Antibody Fv variants against a DUF1858 domain-containing protein

The target is a DUF1858 domain-containing protein from Aerococcaceae.

Target sequence: MNNIIDLDQTVKDICTTYPEVKDILIELGFKPLANPLMFNALAGKTTLRNGARIARIPLQLIIQTLQWNGYEIKGADKND

Starting Fv, numbered sequentially along each chain: VH: QITLKESGPTLVKPTQTLTLTCTFSGFSLSTVTIEVSWIRQPPGKALEWLASIFWNDIKFYNPSLKSRLTVTKDTSKNQVVLTMTNMDPVDTATYYCARIDKYIFDYWGQGTLVTVSS VL: DIQMTQSPSSLSTSVGDRVTITCRASQDIGDILAWYQQKPGKAPKLLIYDATSLQSGVASRFSGSGSGTDFTFTISSLQPEDVATYFCQQSDHFPSTFGQGTKLEIK

All structures and binding effects here are computed and would need confirming by experiment.

1. With light G30I and D31N, the prediction is greatly impaired binding relative to the start. In CDR-L1, light Gly30 only grazes target Arg53, while light Asp31 forms a salt bridge with target Arg56. Asparagine keeps the shape but loses the charge, a plausible cost, though replacing a flexible glycine could also strain the loop. The mutant has no reliable docked position, and the start remains the running best.

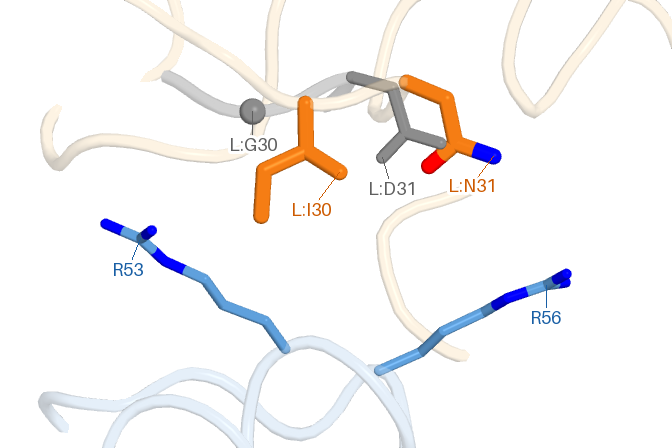
Light G30I and D31N beside target Arg53 and Arg56, with old side chains gray, new ones orange and target residues blue. Dashes in these pictures mark polar contacts in a single prediction; only those that persist from model to model count as bonds in the text.

2. When you put heavy E35M and D57I into the binder, predicted affinity falls sharply. Heavy Glu35 in CDR-H1 merely brushes target Pro58, and heavy Asp57 in CDR-H2 has no consistent partner, so the contacts do not explain why this mutant cannot be placed with confidence. The two acids may support the loops themselves, and both stay.

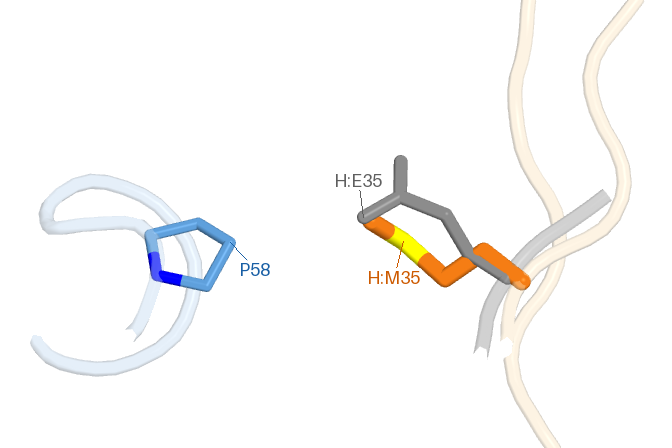
Heavy E35M near target Pro58, overlaid on the earlier pose.

3. Next to the running best, the heavy F54I and K102E mutant is expected to bind far worse. Heavy Phe54 in CDR-H2 rests against target Pro58 and Leu61, and heavy Lys102 in CDR-H3 lies along target Arg56. No convincing complex emerges after the substitutions. Isoleucine gives up a broad aromatic face, and glutamate puts another acid near an arginine already paired with light-chain aspartates. Either could be responsible, and neither is kept.

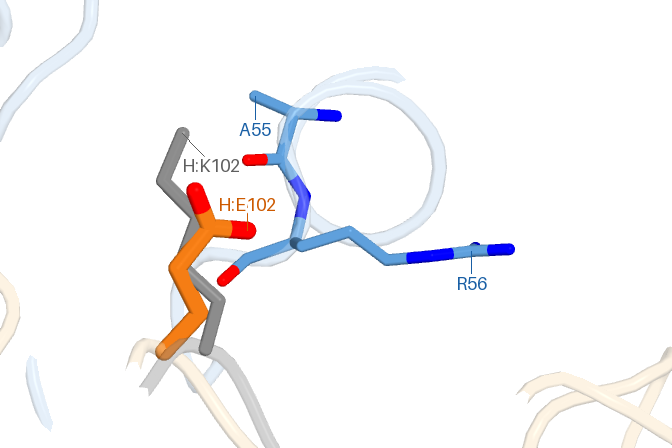
Heavy K102E beside target Ala55 and Arg56, overlaid on the earlier pose.

4. The heavy V32Y and Y103M mutant is set against the running best, and its modelled binding is superior. In CDR-H1, heavy Val32 skims target Glu27, Leu28 and Gly29, whereas the longer tyrosine reaches target Lys31. In CDR-H3, heavy Met103 loses the tyrosine's hydrogen bond to the backbone of target Ile57 but still covers target Arg56 and Pro58. A flexible nonpolar chain may fit there more easily, though the two effects cannot be separated. This mutant becomes the running best.

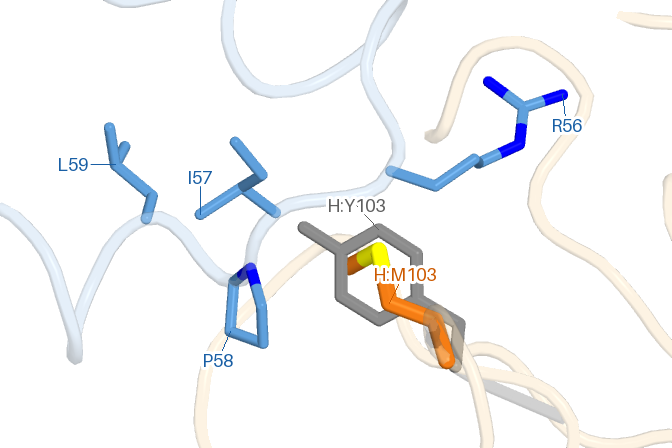
Heavy Y103M against target Arg56, Ile57, Pro58 and Leu59.

5. Applied to this binder, heavy W55N and light I29E are predicted to be highly detrimental. In the running best, heavy Trp55 has only glancing contact with target Glu27, as light Ile29 has with target Arg53, which hardly accounts for the lack of a dependable pose. The tryptophan did lie against target Leu28 and Leu61 in the start, and the isoleucine may anchor CDR-L1, so polar replacements could disturb either loop. Both substitutions are dropped.

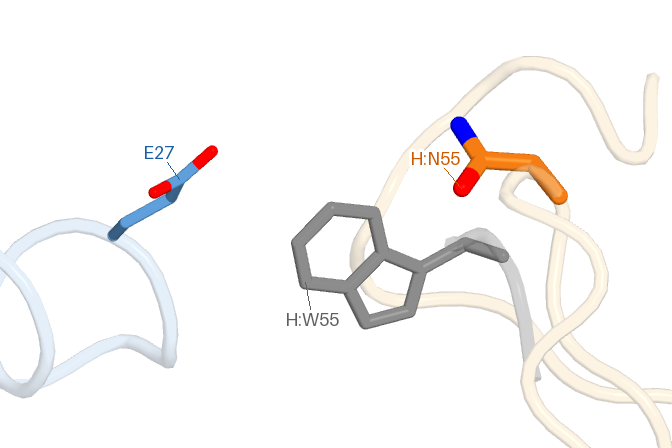
Heavy W55N near target Glu27, overlaid on the earlier pose.

6. For the heavy F54R and N56S mutant, the interface is computed to bind far worse. Heavy Asn56 is only at the fringe of target Leu28 and Leu61, but heavy Phe54 sits directly on target Pro58 and Leu61, a nonpolar surface where a charge is probably unwelcome. That remains an inference, since the mutant has no well-defined binding mode. The running best stands.

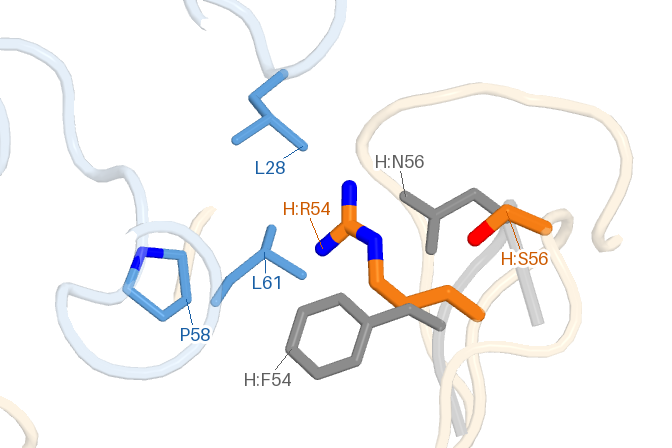
Heavy F54R and N56S near target Leu28, Pro58 and Leu61, overlaid on the earlier pose.

7. With heavy K102R and light S96R, the prediction is improved binding. Heavy Arg102 lies against target Arg56 as the lysine did, and its flat guanidinium offers more surface and more hydrogen-bond donors. In CDR-L3, light Arg96 just reaches target Pro58, where serine had no lasting contact. Heavy Ile58 also gains packing against target Gln64 and Thr65, suggesting a small resettling of the interface. Either substitution may help, and both are carried forward.

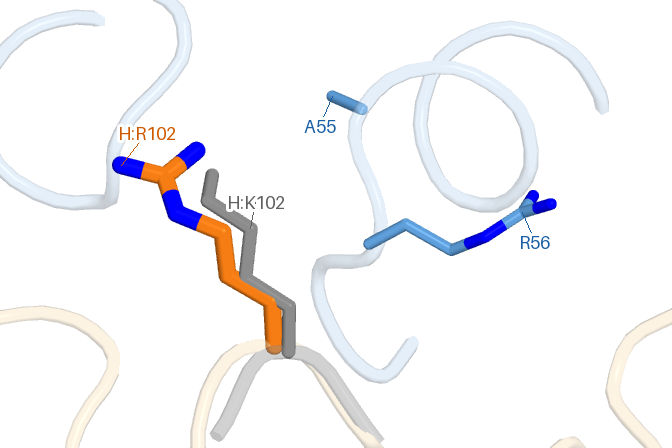
Heavy K102R beside target Ala55 and Arg56.

8. When you put heavy R102K and M103Y into the binder, predicted affinity falls. These restore the starting CDR-H3. Heavy Lys102 still meets target Arg56, and heavy Tyr103 keeps the methionine's partners while regaining the hydrogen bond to the backbone of target Ile57. Light Ile32, however, loses contact with target Arg56. The recovered bond apparently does not repay what is given up, so heavy Arg102 and Met103 stay.

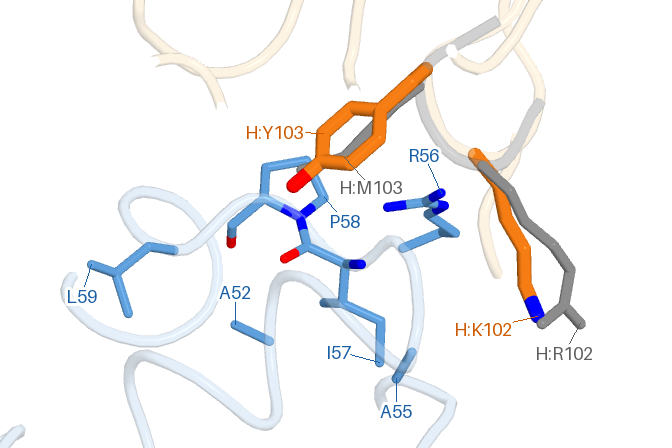
Heavy R102K and M103Y with target Ala55, Arg56, Ile57 and Pro58.

9. Next to the running best, the heavy Y32H and M103W mutant is expected to bind worse. Heavy His32 trades the contact with target Lys31 for packing and a backbone hydrogen bond at target Glu27. Heavy Trp103 adds target Arg53 to the methionine's contacts, but light Ile32 again comes off target Arg56. A large ring at heavy 103 may crowd this junction between the chains, which would fit the tyrosine results too. The mutant is set aside.

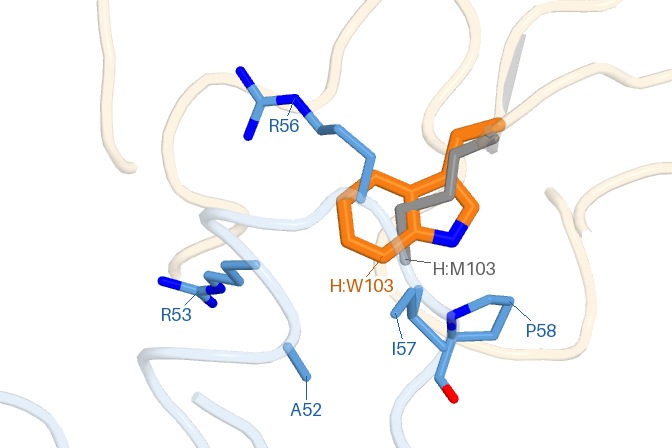
Heavy M103W among target Arg53, Arg56, Ile57 and Pro58.

10. The heavy F54W and light Q27Y mutant is set against the running best, and its modelled binding is inferior. Heavy Trp54 covers target Pro58 and Leu61 as phenylalanine does, but heavy Ile58 loses target Thr65, perhaps because the larger ring nudges CDR-H2. Light Tyr27 exchanges a marginal contact with target Asn79 for one with target Asp80. Neither substitution is retained.

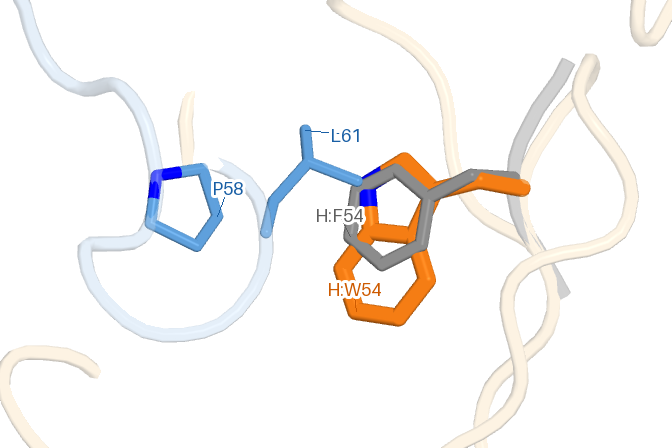
Heavy F54W against target Pro58 and Leu61.

11. Applied to this binder, heavy F60W and light I32E are predicted to be severely detrimental. Heavy Phe60 in CDR-H2 leans on target Gln60 and Leu61, and light Ile32 on target Arg53 and Arg56. Glutamate might seem a natural partner for those arginines, but they already have acidic partners and may need a nonpolar surface for their stems. The tryptophan could also be too bulky. With no trustworthy pose the cause stays open, and the running best is unchanged.

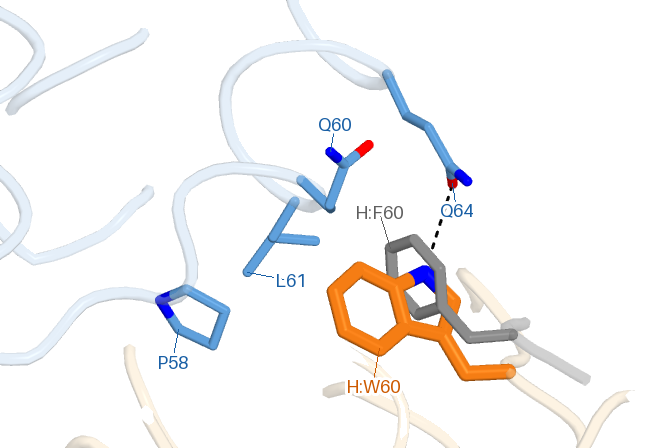
Heavy F60W near target Pro58, Gln60, Leu61 and Gln64.

12. For the heavy N56I and F60Y mutant, the interface is computed to bind worse. Heavy Ile56 firms up a weak contact with target Leu61. Heavy Tyr60 hydrogen-bonds to target Gln64 and to the backbone of target Gln60 and Leu61, but loses the ring's packing against that leucine, while heavy Ile58 loses target Thr65. The new bonds may not cover the cost of burying a hydroxyl and disturbing the packing. This pair is left behind.

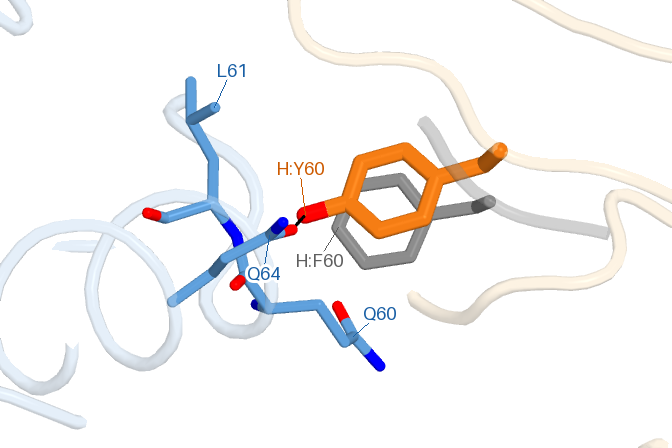
Heavy F60Y with target Gln60, Leu61 and Gln64.

13. With heavy Y32V and I58T, the prediction is improved binding. Heavy Val32 returns to skimming target Glu27, Leu28 and Gly29, giving up target Lys31. Heavy Thr58 keeps only target Leu61, where isoleucine also met target Gln64, Thr65 and Trp68. The contacts do not explain the gain, although a smaller, polar residue may sit more comfortably by this partly polar helix. This mutant becomes the running best.

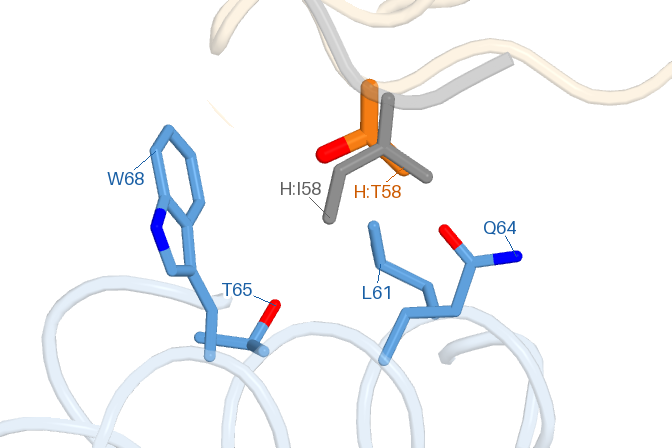
Heavy I58T beside target Leu61, Gln64, Thr65 and Trp68.

14. When you put light D92W and F94N into the binder, predicted affinity drops steeply. In CDR-L3, light Trp92 lies against target Ala52 and Arg53 but cannot replace the aspartate's salt bridge to that arginine, which also loses a backbone hydrogen bond with light Asp28. Light Phe94 covered target Pro58 and Gln60, whereas asparagine scarcely reaches the glutamine. Heavy Phe60 picks up target Pro58, evidently without compensating, and the mutant is discarded.

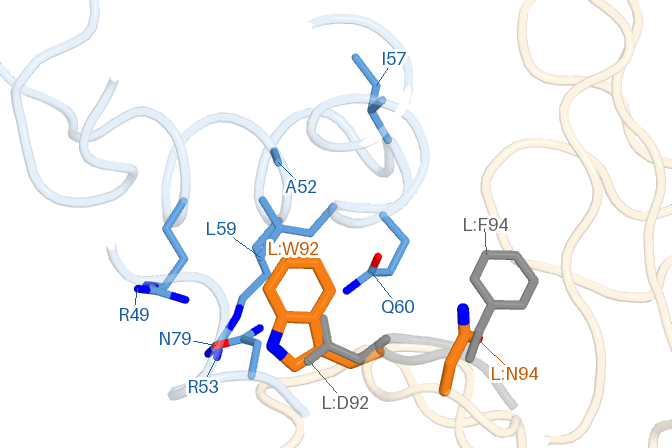
Light D92W and F94N with target residues including Ala52, Arg53 and Gln60.

15. Next to the running best, the light D92T and F94S mutant is expected to bind far worse. These small polar residues remove both the charge facing target Arg53 and the ring over target Pro58 and Gln60, and no credible docking results. Since bulky and small replacements at light 92 both accompany large losses, the missing charge, the missing ring or both are likelier causes than crowding. Neither substitution is adopted.

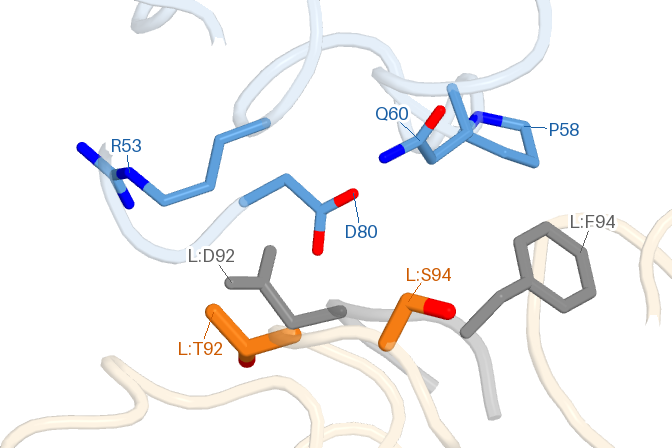
Light D92T and F94S near target Arg53, Pro58, Gln60 and Asp80.

The best design overall is mutant 13, which differs from the start by heavy I58T, K102R and Y103M and light S96R. It is predicted to bind far better than the start, with moderate confidence in the modelled interface.

Final sequence: VH: QITLKESGPTLVKPTQTLTLTCTFSGFSLSTVTIEVSWIRQPPGKALEWLASIFWNDTKFYNPSLKSRLTVTKDTSKNQVVLTMTNMDPVDTATYYCARIDRMIFDYWGQGTLVTVSS VL: DIQMTQSPSSLSTSVGDRVTITCRASQDIGDILAWYQQKPGKAPKLLIYDATSLQSGVASRFSGSGSGTDFTFTISSLQPEDVATYFCQQSDHFPRTFGQGTKLEIK

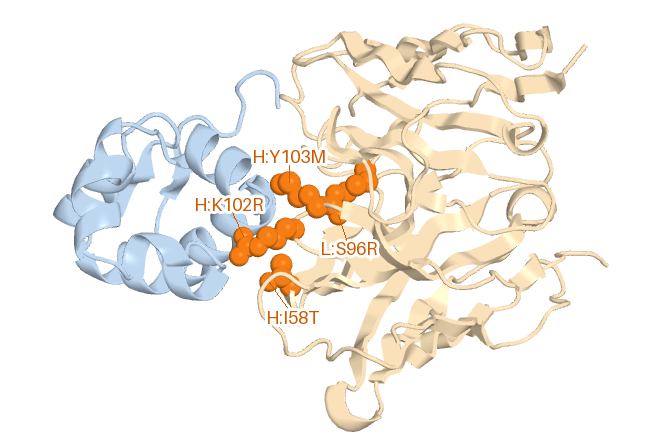
The final complex, with the target pale blue, the binder pale orange and side chains that differ from the start as orange spheres.

The predictions favor an acidic light chain around the target's arginines: light Asp28 and Asp92 for target Arg53, light Asp31 and Asp50 for target Arg56, and nonpolar light Ile32 against both. In CDR-H3 they favor flexible heavy Met103 across target Arg56, Ile57 and Pro58, together with heavy Arg102, which in the final model hydrogen-bonds to the backbone of target Gly29 and Ala55. The patch formed by target Leu28, Pro58, Gln60 and Leu61 suits aromatic rings, namely heavy Phe54, Trp55 and Phe60 and light Phe94, with the smaller heavy Thr58 alongside.

Because the substitutions came in pairs, each single-position preference is an inference. Within that limit, the predictions argue against neutralizing the light-chain aspartates, putting polar or charged residues in place of those rings or light Ile32, enlarging the heavy-chain phenylalanines, or making heavy Glu35 and Asp57 hydrophobic. Extra contacts or hydrogen bonds alone are a poor guide to predicted binding at this site.